Mutating a minibinder against a Sutterellaceae acyl-CoA thioesterase

The starting design was a 70-residue minibinder modelled with its fourth strand lying along a strand of the target, an acyl-CoA thioesterase from Sutterellaceae.

Target: MFDGITKFEVQVKPEDLDELNHVNNVVYMRWLEMAAREGSADAGWPTERYFREGLGAWVVRKHWIEYLRDCKLGDIIEVYTWVQEFSVSTSLRRYAMKVNGKLCCVAATEWVYIDLKTRRASELPEQVESCFRIVPADDPRLKELGIARPVRYLPTAMRTTHGA

Starting binder: MELVYKAELDDEGIILEVYKAESGYYPVLLTGGRLALVLGNDEIDEENFDAQEFLKENPEDYEEFKEALR

In silico complex, binder last:
């Protein structure tokens, strides 16, 4: 049974590196989006299911990425991801990446669920929401796995009071 | 993803890059391999994009990024 924490591996390849042998920002962005797709699929909601069911789509409002250690050519990176919370139309997804047992990156994404016809934020359907296992920030598994390090800032939109 | 815009924003080494993908545009604030803030946007006019105007429209995100660097 899916417990809310998705894990998979990627390997740093030559095309992932810039002229200074650092992993390009766009590669990290791709890894976050891969992780989100894997996490949604583990919950029973791969991308094709949203389309088959005639539902909406998730779009990125904000990624926040903190680079803690360099990754090198050939490194095997363990990528972890989980949903920390849902709001009406949004999901706060967390990520952690490890190389040789040590954190190299932590990140968060504010995902917005949109109606495909209007392209506007839409309430998350219960049939989708009920399939995800929320992993709160104090879940003890996060410390056990060495992935509990918080991101320093949360997406501003999630902290702003509407119309207050 | 294709890099379509790049500018250095101030003396702190903060760079604004904009990437184009099928899903839209991805403005990115970044510095020295420490921190990146990606702001998904489907309303960018690539031909008329200006970094300073973009920051004026997103002042809280820019200030949040700068605060994290301190």

Binder R34, A36, V38 and G40 made backbone hydrogen bonds with target Y67, I65, H63 and R61, respectively. On one side of this pairing, binder M1, Y26, V28 and V38 gathered around target M29. On the other, the binder's helix met target W64 and Y153 and formed salt bridges with target K62 and R159.

All structures and outcomes here came from computation, and no affinity was measured. Mutation positions refer to the binder, and the parent sequence means the best design up to that point.

The first design combined G to D at position 33, L to Y at 35, V to M at 38 and E to K at 60, and was predicted to bind worse than the parent sequence. Binder Y35 lay against target Y153, whereas the leucine had touched target E66. Binder M38 kept the valine's contacts, but binder M1 and Y26 lost target M29, perhaps displaced by the longer side chain. Positions 33 and 60 made little or no contact, and no mutation could be blamed individually.

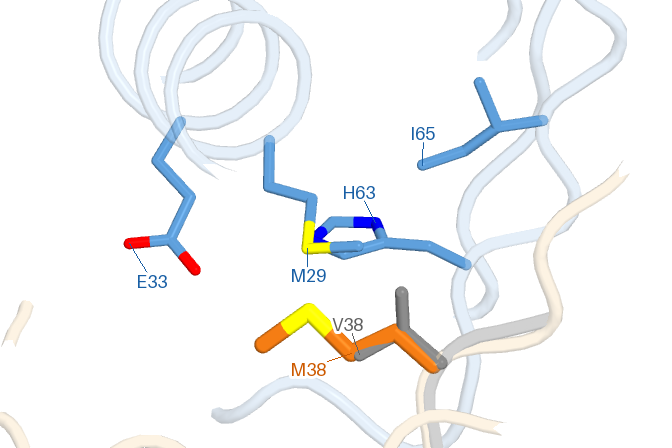
V to M at position 38 beside target M29, H63 and I65, with the old side chain gray, the new one orange and target residues blue. Each close-up shows one of several predicted models, with close polar atoms joined by dashes; a bond that most other predictions lack is treated as absent in the text.

With E to R at position 64, the binder was predicted to perform like the parent sequence. The glutamate's salt bridges to target K62 and R159 gave way to arginine packing on target Y153. Binder L37 and D61 also reached that tyrosine, while binder A68 lost it and binder V28 lost target M29. The salt bridges were apparently replaceable.

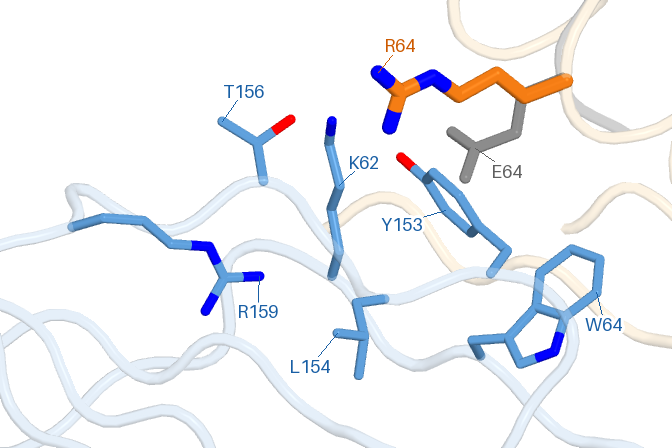
E to R at position 64, with target K62, W64, Y153 and R159.

A to V at position 7 yielded a binder of about the same predicted strength. Neither residue, on the binder's first strand, had a stable contact with the target.

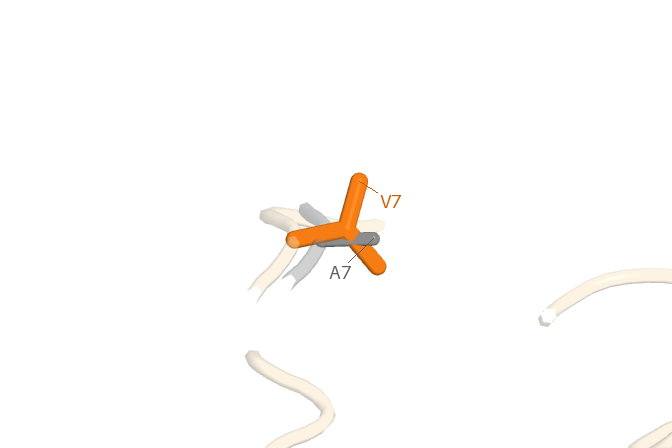
A to V at position 7, with no target residue near enough to draw.

L to V at position 37 with E to L at 60 made predicted binding worse. Binder L37, on the pairing strand, had touched target K62 and W64, but the shorter valine reached only K62. Binder Y26 also lost its packing on target M29, as did binder A36 on target I65. Less cover for the tryptophan was a plausible cost, although position 60 could have contributed without touching the target.

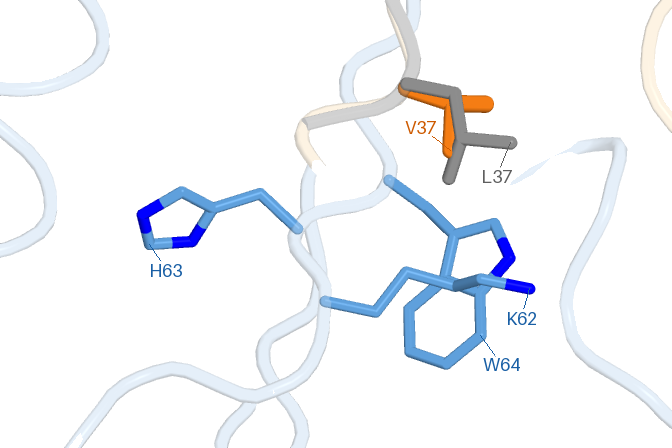
L to V at position 37, with target K62, H63 and W64.

The next design carried E to H at position 17, Y to N at 26, G to M at 33 and E to M at 64, and it underperformed the parent sequence in the prediction. Binder M33 packed on target Y67, and binder M64 traded the salt bridges for target W64, Y153 and L154. However, binder H17 lost a marginal contact with target N25, and binder N26 gave up the tyrosine's hold on target M29 and V60. Uncovering that hydrophobic patch may have outweighed the gains.

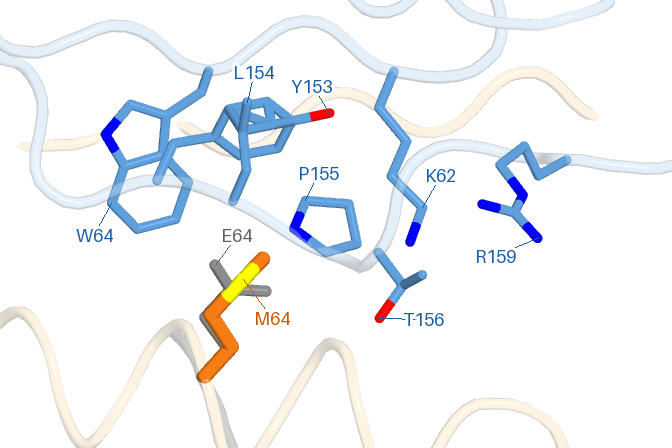
E to M at position 64, with target K62, W64, Y153, L154 and R159.

E to P at position 60 gave a looser predicted binder. Neither residue steadily touched the target, so direct contacts did not explain it. Proline lacks a backbone NH and may have disturbed the binder's helix, further along which A68 lost target Y153. Since the earlier lysine and leucine also appeared in poorer designs, the glutamate itself may have been useful.

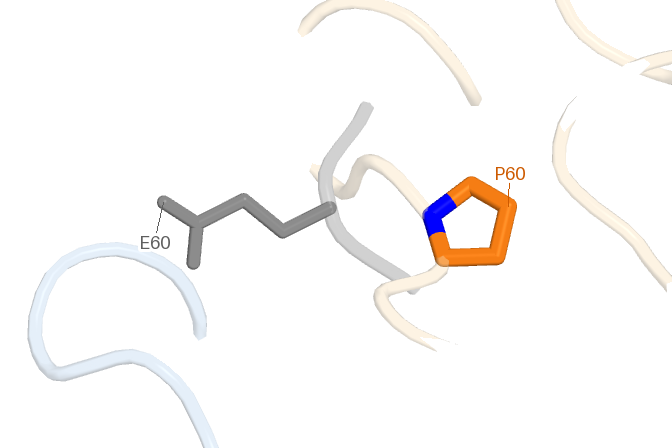
E to P at position 60, with the old binder overlaid on the new pose and no target residue close enough to draw.

G to A at position 40 was predicted to improve binding, and this design became the parent sequence. The alanine kept the backbone hydrogen bond to target R61 and added packing on target V60 and R61. Binder D61 gained a hydrogen bond to target Y153, while binder A68 lost its packing there. The methyl group probably filled a small gap, and it may also have stiffened the strand.

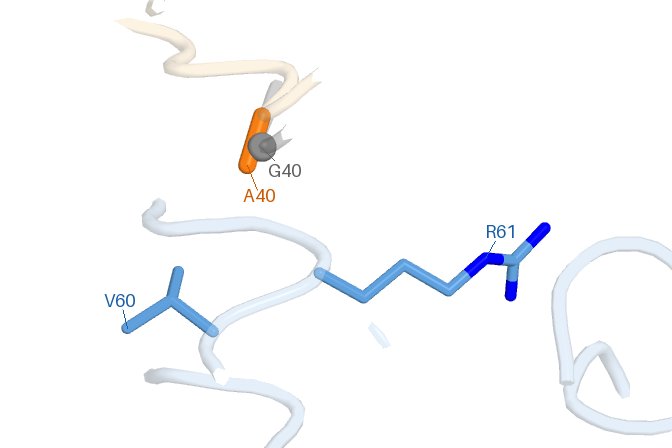
G to A at position 40, with target V60 and R61.

With L to K at position 39, A to R at 40, F to I at 65 and E to D at 67, predicted binding fell far below that of the parent sequence. The model could not place this binder reliably, so its contacts were unknown. In the parent, binder L39 had packed on target K62, A40 on target V60 and R61, and F65 on target W64, while binder E67 grazed target R152. New positive charges facing target R61 and K62 were one possible cause.

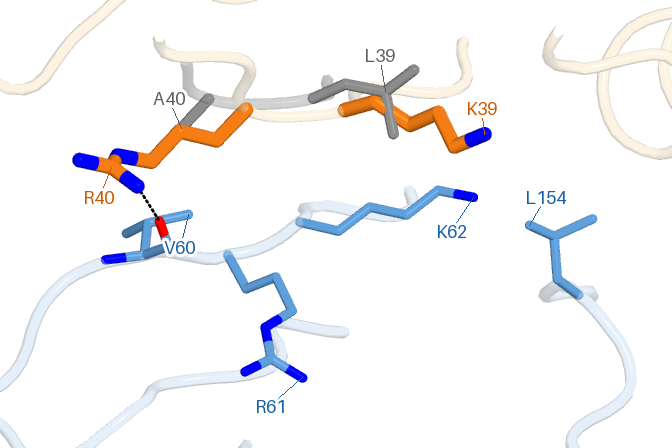
A to R at position 40 and L to K at 39, with target V60, R61, K62 and L154.

L to R at position 35 yielded a weaker predicted binder. The leucine had packed on target W64 and E66, whereas the arginine formed a salt bridge with E66 and lay against target R152. Binder F65 also lost target W64, and binder D61 lost its bond to target Y153. Hydrophobic cover on the tryptophan seemed worth more than a new charge pair.

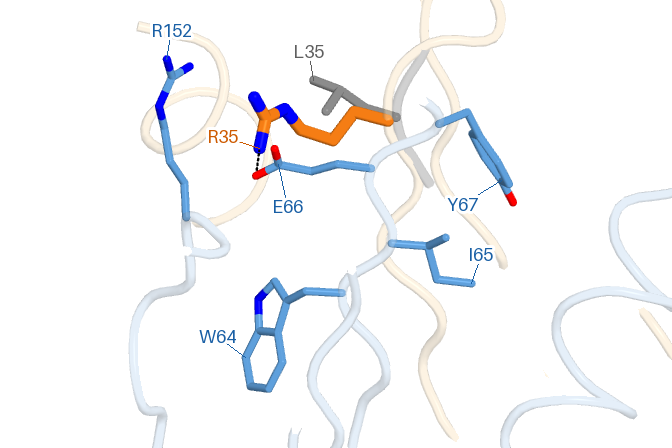
L to R at position 35, with target W64, E66 and R152.

Combining L to E at position 35, A to R at 36, A to D at 40 and A to W at 68 made predicted binding far worse. Binder E35 left target W64 and put a negative charge beside target E66. Binder D40 lost target V60, while binder R36 kept the alanine's contacts. Binder W68 packed on target W64, E66 and R152 but lacked the earlier backbone hydrogen bond to R152. Charge repulsion and lost packing could both have contributed.

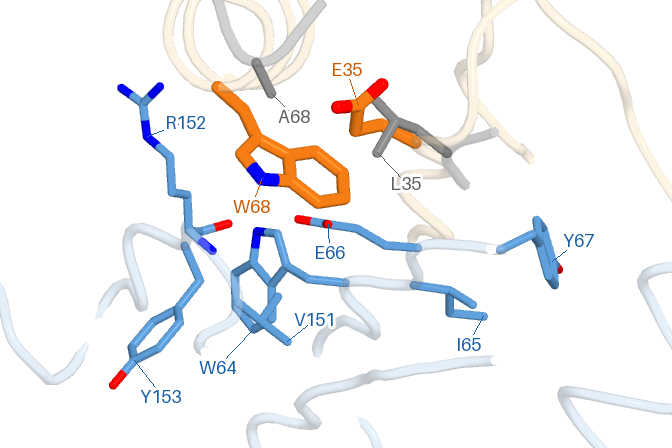
A to W at position 68 and L to E at 35, with target W64, E66, R152 and Y153.

A design with I to E at position 15, P to F at 27, P to E at 59 and E to R at 64 was predicted to outperform the parent sequence, and replaced it. Binder F27, on the third strand, packed on target M29 and V60, where the proline had made no lasting contact. Binder Y25 also reached target V59. Positions 15 and 59 stayed off the target, and position 64 touched target Y153 before and after. The phenylalanine was the likeliest contributor, though it was not tested alone.

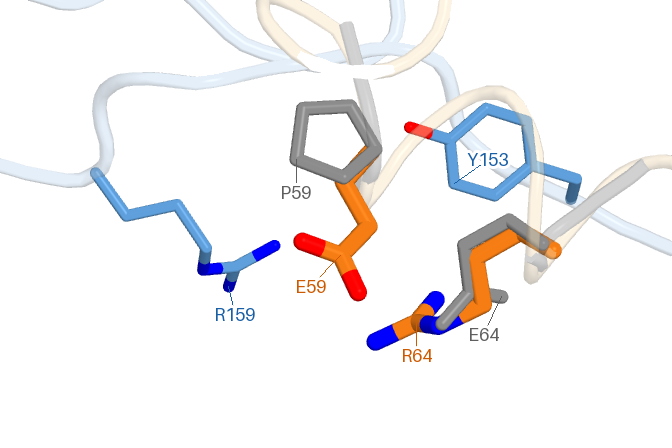
E to R at position 64 and P to E at 59, with target Y153 and R159.

E to K at position 2 with A to L at 68 yielded a tighter predicted binder, and both mutations were carried forward. Binder L68, in the helix, kept the backbone hydrogen bond to target R152 and added packing on target W64, R152 and Y153. Binder T31 also gained target N25. Position 2 made no stable contact, so leucine filling the space between those aromatic rings was the more natural explanation.

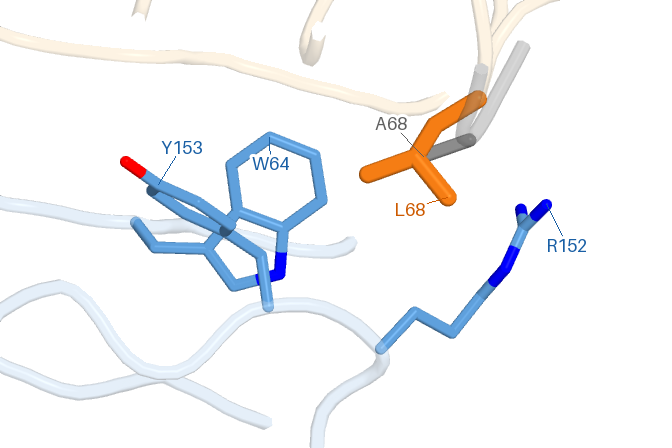
A to L at position 68, with target W64, R152 and Y153.

F to Y at position 27 with R to A at 64 was predicted to make binding far worse. Binder Y27 still packed on target M29 and V60 and added a hydrogen bond to target E33, while binder A64 still touched target Y153. The contacts did not account for so large a drop. Burying a hydroxyl or shrinking the side chain against Y153 might have been costly.

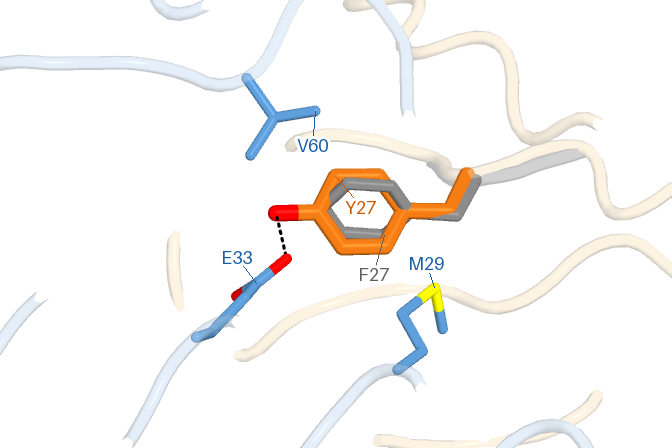
F to Y at position 27, with target M29, E33 and V60.

With L to A at position 29, the binder roughly matched the parent sequence in the prediction, and the leucine stayed. It had packed on target N25 and M29, whereas alanine only brushed N25, and binder T31 lost that residue too. These contacts apparently added little.

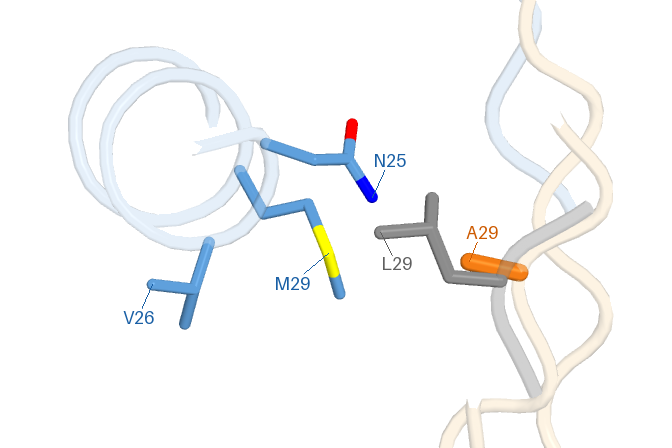
L to A at position 29, with target N25, V26 and M29.

F to Q at position 27 with V to Y at 38 gave a far looser predicted binder. Binder Q27 lost target V60 and only grazed target M29. Binder Y38 kept the valine's contacts, reached target I65 and hydrogen bonded to the backbone of target N25 and V26. Meanwhile binder M1, Y25 and T31 lost target V26, V59 and N25, respectively. Both the missing phenyl ring and crowding by the tyrosine may have hurt.

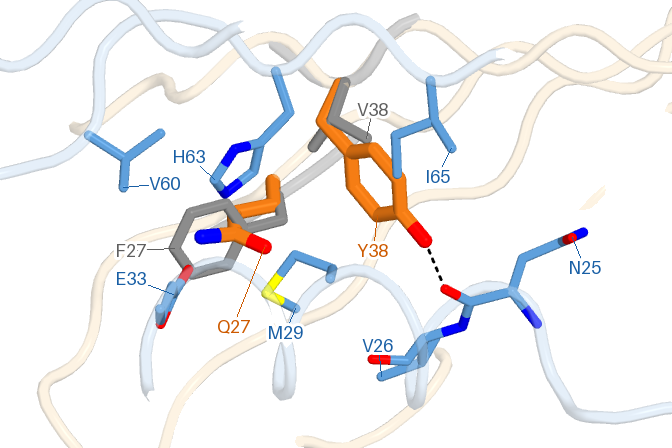
V to Y at position 38 and F to Q at 27, with target N25, V26, M29, V60, H63 and I65.

R to K at position 34 with L to Q at 37 made the binder worse in the prediction. Binder K34, in the loop before the pairing strand, kept its backbone pairing and packing with target Y67, but lost the arginine's further hydrogen bond to Y67 and its salt bridge with target D70. Polar Q37 hardly touched the target, where the leucine had packed on target W64 and Y153. Either loss could have mattered.

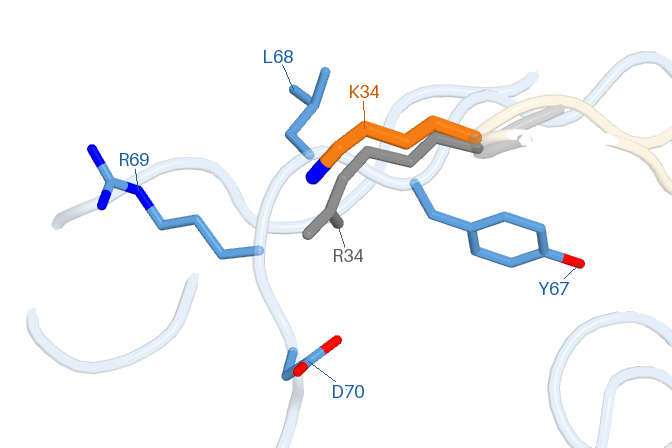
R to K at position 34, with target Y67, L68, R69 and D70.

The best design overall therefore carried E to K at position 2, I to E at 15, P to F at 27, G to A at 40, P to E at 59, E to R at 64 and A to L at 68. It had a confidently modelled interface and was predicted to bind far better than the start.

Best binder: MKLVYKAELDDEGIELEVYKAESGYYFVLLTGGRLALVLANDEIDEENFDAQEFLKENEEDYERFKELLR

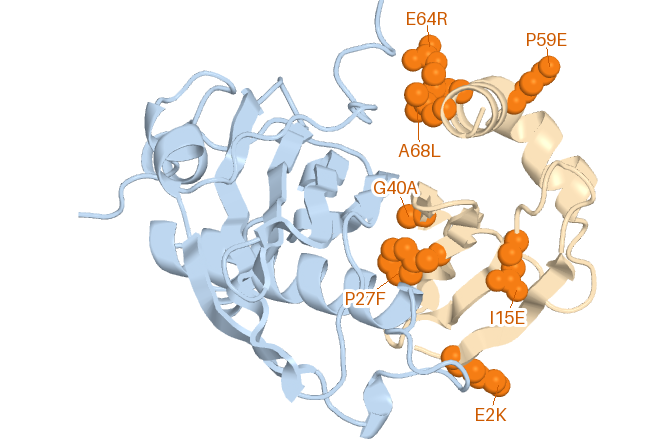
The whole final complex, with the target pale blue, the binder pale orange and side chains that differ from the start as orange spheres.

Overall, the predictions favored a strand paired with target R61 to Y67, with hydrophobic packing on both sides. Around target M29 and V60, that meant phenylalanine at binder position 27, a compact valine at 38 and alanine at 40. Around target W64 and Y153, it meant leucines at binder positions 35, 37 and 68, supported by binder F65 and R64. Binder R34 paired with target D70, and binder L39 and D61 met target K62, while positions 7 and 29 tolerated the changes tried.

The predictions disfavored arginine at binder position 35 and proline at 60. On less direct evidence, from combined mutations, they also argued against charges at 39 and 40, larger residues at 38, shorter or polar ones at 37 and polar groups at 27. New hydrogen bonds and salt bridges did not make up for lost hydrophobic packing in these models.